A binder for this site has to cover exposed aromatic and aliphatic side chains, spread over helices and strands, while accommodating the charged and polar groups among them. Burying a greasy surface pays, but burying a charge without a partner is costly. The target is a toxin from Enterobacterales, possibly a single domain of it.

Target sequence: MLVKKINLTPKALEDLENIWFYSQQHFGMNKADEYINRISAIFDVLSQHEIGTRRDELGENILSIPIEKHVIFFISSPLDIVIIRILNQAQDINITTFWK

The starting design is a 94-residue minibinder: MSEEEKELAKKIRKFARKYFRKFEKLLEEEGLDSLENIILSPFSPLPPPERVRKLAKEAKEELEKIRKESPRAEPGFFMIALNQLEKVAEEEEQ

The two are predicted to dock like this:
Amino acid sequence: MLVKKINLTPKALEDLENIWFYSQQHFGMNKADEYINRISAIFDVLSQHEIGTRRDELGENILSIPIEKHVIFFISSPLDIVIIRILNQAQDINITTFWK
Amino acid sequence: MSEEEKELAKKIRKFARKYFRKFEKLLEEEGLDSLENIILSPFSPLPPPERVRKLAKEAKEELEKIRKESPRAEPGFFMIALNQLEKVAEEEEQ
């Protein structure tokens, strides 16, 4: 079984920072780091397994998978997983805000 | 949460955004910031490993300066993202 590389876009990195800062403000740095670690653990799962829900309305080859209060959006290719966005489940997601 | 922790968190956020913007600019300079490059590229969406590694090293060095001033500074979200990028760059060299 091949293990795919995990690549994060600048937007995905910013999403992680926003999640951390919000969590830190409400629950403290330890809880924020724990949540980020759980999100990162999903990246490891994606690198090893072909899972996720197709999101064709957002773009060709876009997949999503939920994690607690957020949804990870990514592209899976033969060699790489590209993490595009990590958005709150309550957000109204459309093609304009997703790629912006 | 103490006022010291709030100020440290703001400092960490400012530091992280500085380097996220530098990474974004690096992708723009390499032509990797478009939707087409992300979705349809036949190659890795990351820039050359040496450029990613250099940026990561600069960020780590600046973080270490922050840690000397505030030993509790360990921005897990940034270190996780940075380690993922470094891991990719190191494997590309093999």

All structures and binding outcomes here are computed predictions, with no measurements behind them. Each variant is made by changing binder residues in the best design so far, initially the starting design.

Q: Does Leu27Phe leave binding intact?

A: Yes, predicted binding is essentially untouched. Either side chain rests against target Pro10, so the ring seems to offer little extra. Nearby contacts rearrange, with both gains and losses, and the binder keeps Leu27.

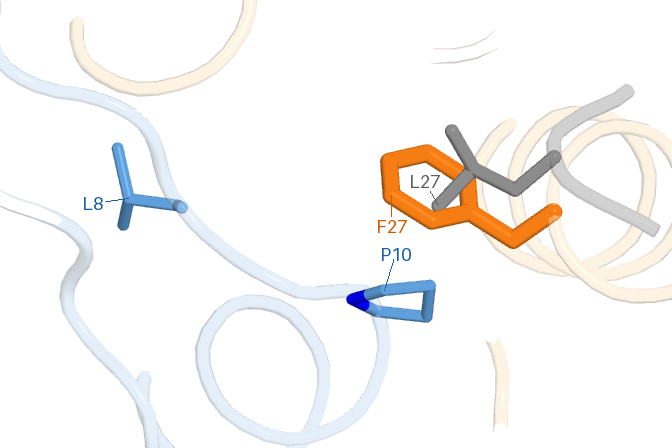
Leu27Phe beside target Leu8 and Pro10, with the old side chain gray, the new one orange and target residues blue. Here and below, any dashes link polar atoms that lie close in one sampled model; some don't hold up in repeat predictions, and the text doesn't count them.

Q: What is the net effect on binding of Ala9Leu/Glu74Arg?

A: A large predicted loss. Binder Ala9, in helix 1, sits against target Trp20 and Gln24, while the loop residue Glu74 only grazes target Asp33. The variant has no reliable placement. Leucine may be too bulky, but the two changes cannot be judged separately.

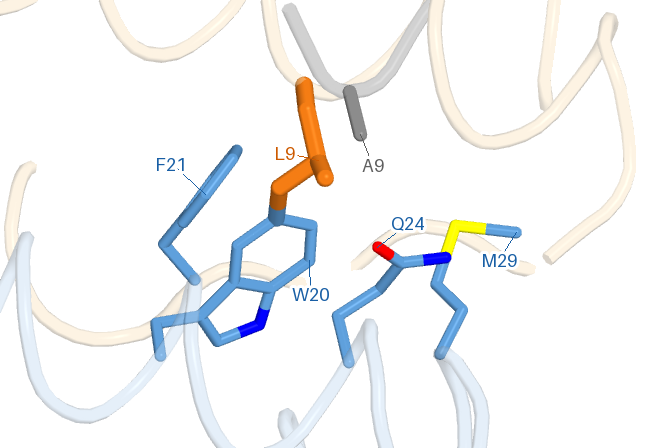
Ala9Leu with target Trp20, Phe21, Gln24 and Met29.

Q: What's Val88His/Glu91Gln likely to do to binding?

A: Likely diminish it greatly, with no convincing complex predicted. Binder Val88, in helix 4, hardly reaches target Asn7, whereas Glu91 forms a salt bridge with target Lys5. Neutralizing the glutamate could be responsible, as could adding the larger histidine.

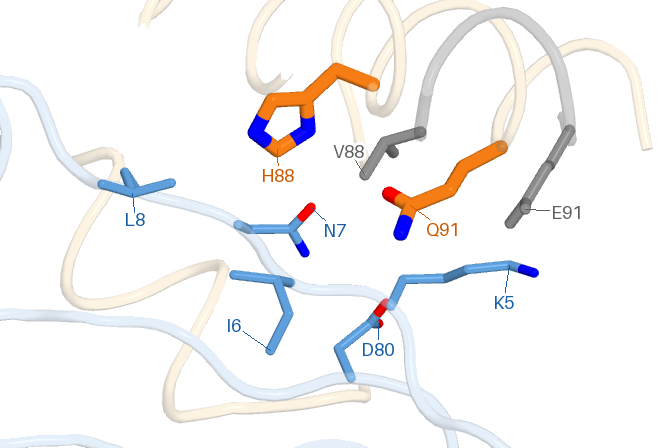
Val88His/Glu91Gln laid onto the earlier pose, near target Lys5, Asn7 and Asp80.

Q: Does Ala9Glu leave binding intact?

A: No, it severely impairs predicted binding, leaving the binder's position uncertain. Alanine's methyl group fits against target Trp20 and Gln24. A long, charged side chain probably lacks room there, and crowding would also fit the earlier leucine result.

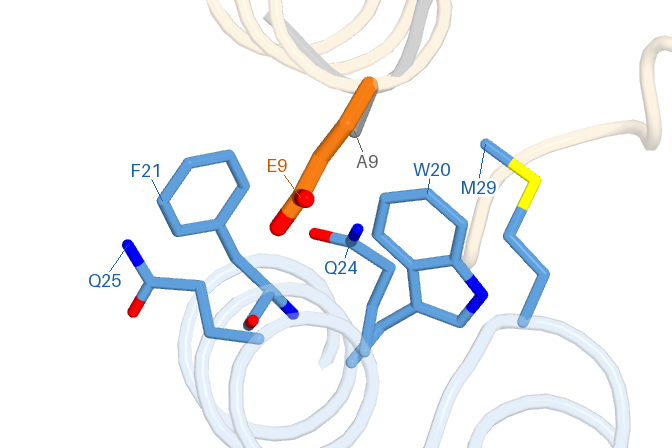
Ala9Glu laid onto the earlier pose, near target Trp20, Phe21 and Gln24.

Q: What is the net effect when the best design so far is altered to give the Phe77Ser variant?

A: A large net loss in modelled binding. From helix 4, binder Phe77 lies against target Leu16, Glu17, Trp20 and Ile36. Small, polar serine presumably leaves this mostly hydrophobic patch unfilled, and no dependable complex emerges.

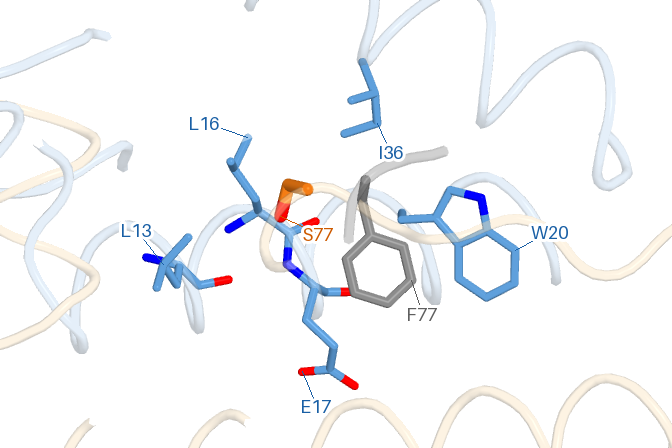
Phe77Ser laid onto the earlier pose, facing target Leu16, Glu17, Trp20 and Ile36.

Q: What's Phe23Ile likely to do to binding?

A: Likely diminish it sharply, by prediction. Binder Phe23, in helix 1, covers target Pro10 and Leu13, and the variant finds no clear way to sit. Isoleucine is hydrophobic too, but it branches next to the backbone, which may suit neither the helix nor the available space.

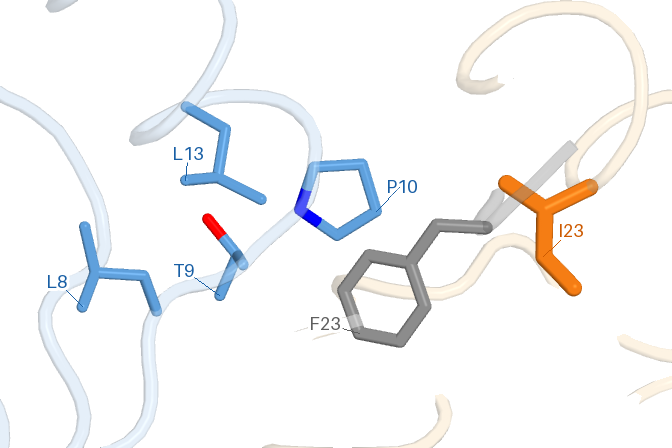
Phe23Ile with target Leu8, Thr9, Pro10 and Leu13.

Q: Does Phe77Ile leave binding intact?

A: No, computed binding is badly impaired, and the complex cannot be placed with confidence. Since isoleucine fares as poorly as serine, hydrophobicity alone seems insufficient. The patch around target Leu16 and Trp20 probably needs the reach and flat face of the ring.

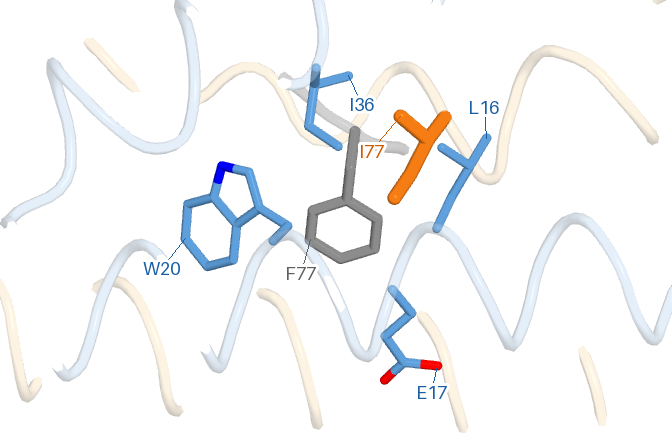
Phe77Ile with target Leu16, Glu17, Trp20 and Ile36.

Q: What net effect does Pro42Ile have on binding?

A: A predicted net gain. Binder Pro42, in helix 2, has no lasting contact, whereas isoleucine reaches target Ile75, Ser77 and Val82. Covering this largely hydrophobic strand surface plausibly explains the gain. The binder also shifts, bringing its Phe43 onto target Ser77 and losing the hydrogen bond from its Glu5 to the backbone of target Met29. This variant becomes the best design so far.

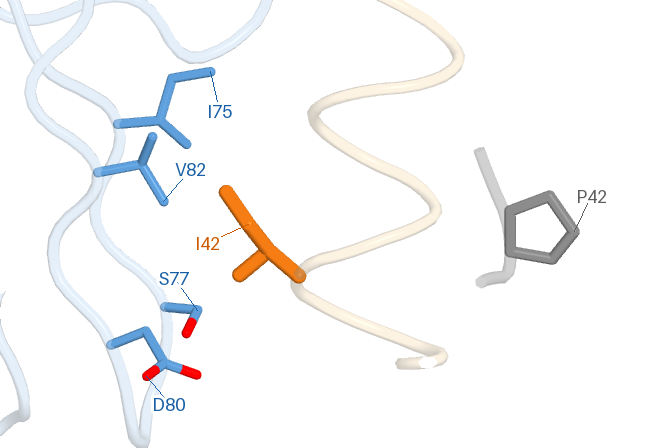
Pro42Ile, with the old binder laid onto the new pose, near target Ile75, Ser77 and Val82.

Q: What's Phe20Lys/Leu27Ala likely to do to binding?

A: Likely diminish it greatly, as no trustworthy complex is predicted. In helix 1, binder Phe20 covers target Leu13 and Glu14, and Leu27 meets target Pro10. Lysine could in principle pair with the glutamate, but both changes remove hydrophobic cover, and either may be to blame.

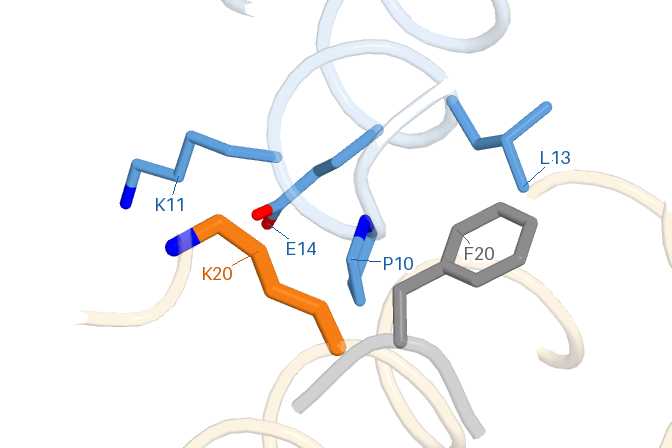
Phe20Lys laid onto the earlier pose, near target Pro10, Leu13 and Glu14.

Q: Does Gln84His leave binding intact?

A: No, it impairs predicted binding. Binder Gln84, in helix 4, hydrogen-bonds to target Asn7 and the backbone of target Leu8. Histidine keeps the packing and the backbone bond but loses the bond to Asn7, suggesting that a flexible amide serves both partners better than a rigid ring.

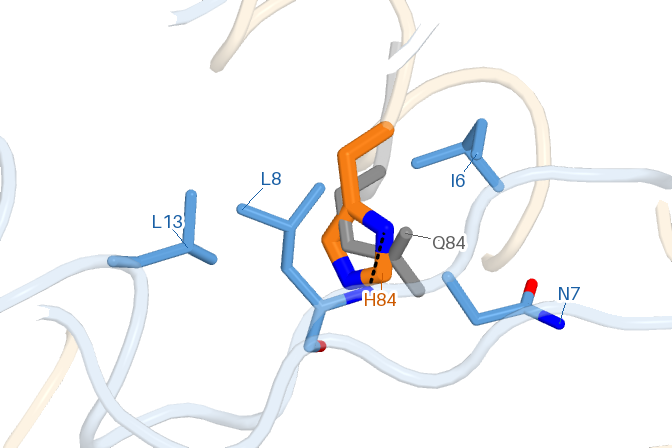
Gln84His with target Ile6, Asn7, Leu8 and Leu13.

Q: What is the net effect on binding of Phe20Tyr/Ile39Leu?

A: A computed net loss. Tyrosine retains phenylalanine's contacts with target Leu13 and Glu14. In helix 2, binder Ile39 only brushes target Glu60, Asn61 and Ile75, while leucine settles against Ile75. These contacts do not explain the loss.

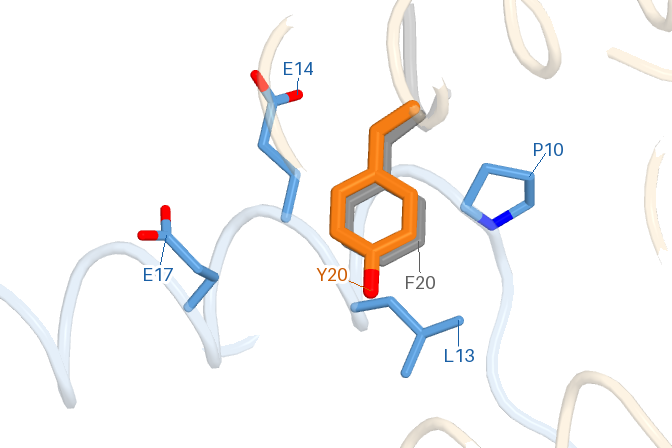
Phe20Tyr with target Pro10, Leu13, Glu14 and Glu17.

Q: What's Ile80Leu likely to do to binding?

A: Likely nothing, according to the prediction. This helix 4 side chain trades target Leu8 and Leu16 for target Ser40 and Phe43, apparently an even exchange. The binder keeps Ile80.

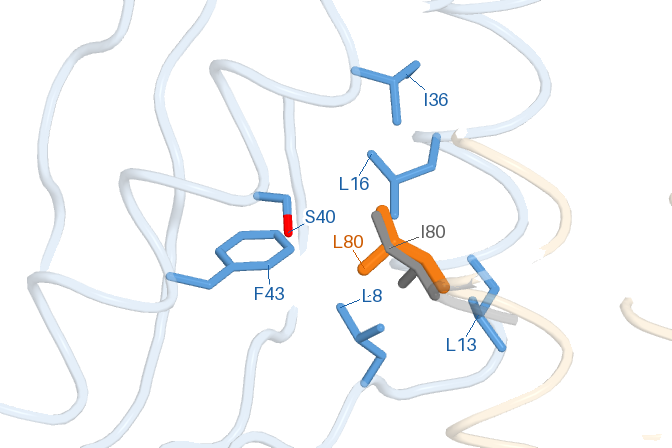
Ile80Leu with target Leu8, Leu16, Ser40 and Phe43.

Q: Does Ala9Gly/Phe23Leu leave binding intact?

A: Yes, and it improves predicted binding. Glycine only skims target Trp20, Phe21 and Gln24, where alanine sits snugly, and leucine keeps phenylalanine's contact with target Pro10. Binder Glu5 gains a backbone hydrogen bond to target Gln24, and binder Arg21 a salt bridge to target Glu14, while binder Arg72 loses its bridge to target Asp33. Smaller side chains may let helix 1 settle better, though neither change can be credited alone. Both are carried forward.

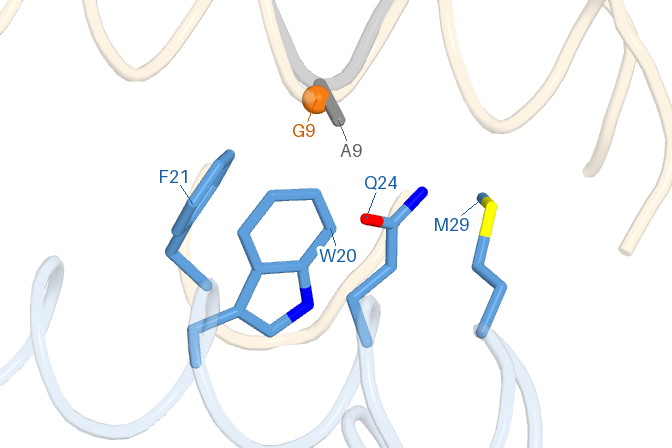
Ala9Gly with target Trp20, Phe21, Gln24 and Met29.

Q: What is the net effect when the best design so far receives Arg13His/Pro75Lys?

A: No net effect on modelled binding. In helix 1, histidine keeps arginine's packing against target Glu17 and Phe21, but swaps the Glu17 salt bridge for a hydrogen bond and loses the bond to target Asn18. Binder loop residue Pro75 leans on target Trp20, whereas lysine merely grazes target Asp33. A new contact between binder Met1 and target Gln25 may partly compensate. Neither change is kept.

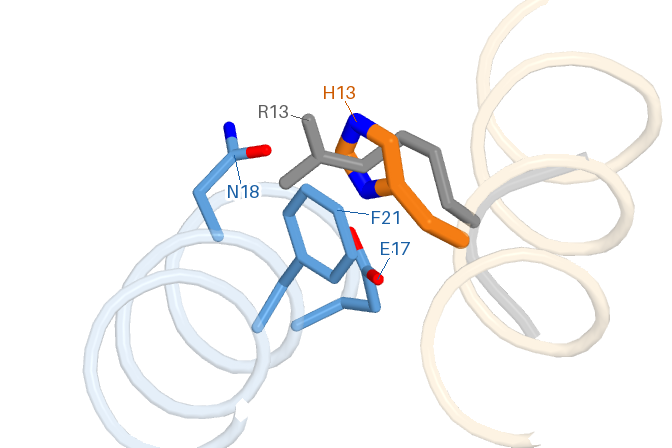
Arg13His with target Glu17, Asn18 and Phe21.

Q: What's Lys10Glu likely to do to binding?

A: Likely nothing, as predicted binding holds steady. Either side chain at this helix 1 position scarcely meets target Phe21, which probably explains why reversing the charge is tolerated. Binder Lys10 stays.

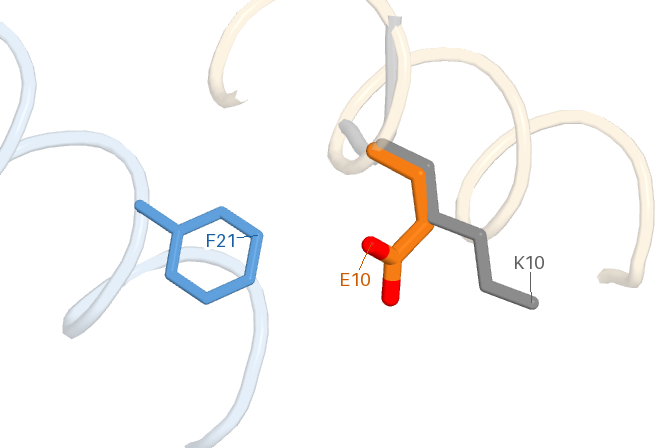
Lys10Glu with target Phe21.

Q: Does Ile39Val/Phe43Leu leave binding intact?

A: Yes, computed binding is essentially untouched. In helix 2, valine meets target Ile84 in place of isoleucine's glancing contacts, and leucine meets target Ile75 and Val82 where phenylalanine meets target Ser77. Losses elsewhere, including the bridge from binder Arg21 to target Glu14, may cancel any benefit. The variant is set aside.

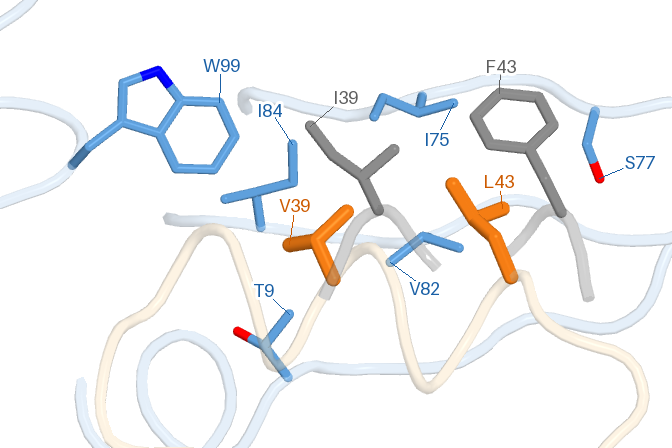
Ile39Val/Phe43Leu, with the old binder laid onto the new pose, near target Ile75, Ser77, Val82 and Ile84.

Q: What net effect does Arg13Pro/Glu24Leu have on binding?

A: A large predicted loss, with no well-defined complex. Binder Arg13 forms a salt bridge with target Glu17, and binder Glu24 another with target Lys11. Neither replacement can do so. Since the histidine variant tolerates losing the first bridge, proline's disruption of helix 1 or loss of the second seems the likelier cause.

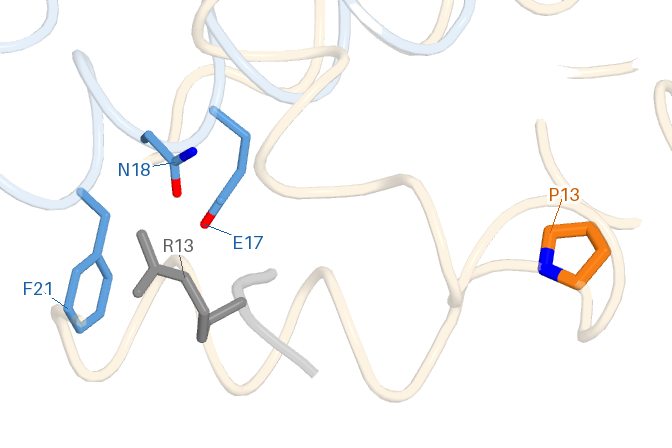
Arg13Pro laid onto the earlier pose, near target Glu17, Asn18 and Phe21.

Q: What's Arg21His/Phe77Val likely to do to binding?

A: Likely diminish it severely, with no credible arrangement predicted. Binder Arg21 pairs with target Glu14, and binder Phe77 covers target Leu16, Glu17 and Trp20. The serine and isoleucine variants suggest that losing the ring is enough, although histidine may contribute.

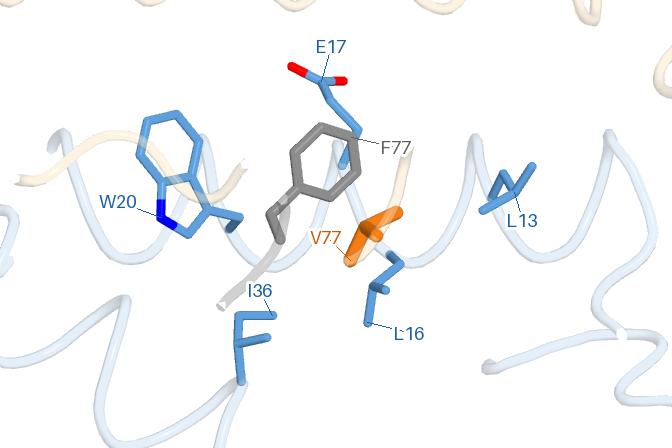
Phe77Val laid onto the earlier pose, facing target Leu16, Glu17 and Trp20.

The best design overall carries Ala9Gly/Phe23Leu/Pro42Ile. It is predicted to bind far better than the starting design, through a confidently modelled interface.

Final sequence: MSEEEKELGKKIRKFARKYFRKLEKLLEEEGLDSLENIILSIFSPLPPPERVRKLAKEAKEELEKIRKESPRAEPGFFMIALNQLEKVAEEEEQ

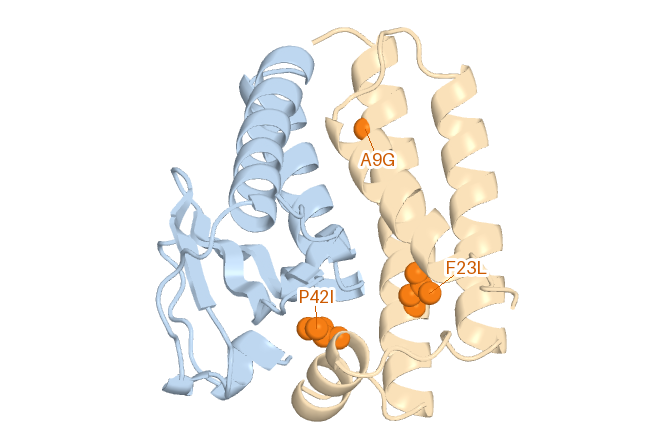
The final complex, with the target pale blue, the binder pale orange and side chains that differ from the start as orange spheres.

Against this target, the predictions favor hydrophobic side chains of the appropriate shape: the ring of binder Phe77 on target Leu16 and Trp20, and binder Ile42 on target Ile75 and Val82. Binder Phe20, Leu23 and Leu27 cover the surface around target Pro10 and Leu13, and binder position 9 does best small, as glycine or alanine. Among polar contacts, the predictions favor binder Gln84 for its hydrogen bonds to target Asn7 and Leu8. Binder Arg13, Arg21 and Glu24 pair with target Glu17, Glu14 and Lys11 respectively, though no single bridge is shown to be essential.

Conservative hydrophobic swaps appear tolerated at binder positions 27, 43 and 80, as does charge reversal at 10. The predictions argue against long side chains at 9, isoleucine at 23, smaller nonaromatic residues at 77 and histidine at 84. Less certainly, because they come from paired changes, they also discourage proline at 13, more polar replacements at 20 and removing the charges at 24 and 91.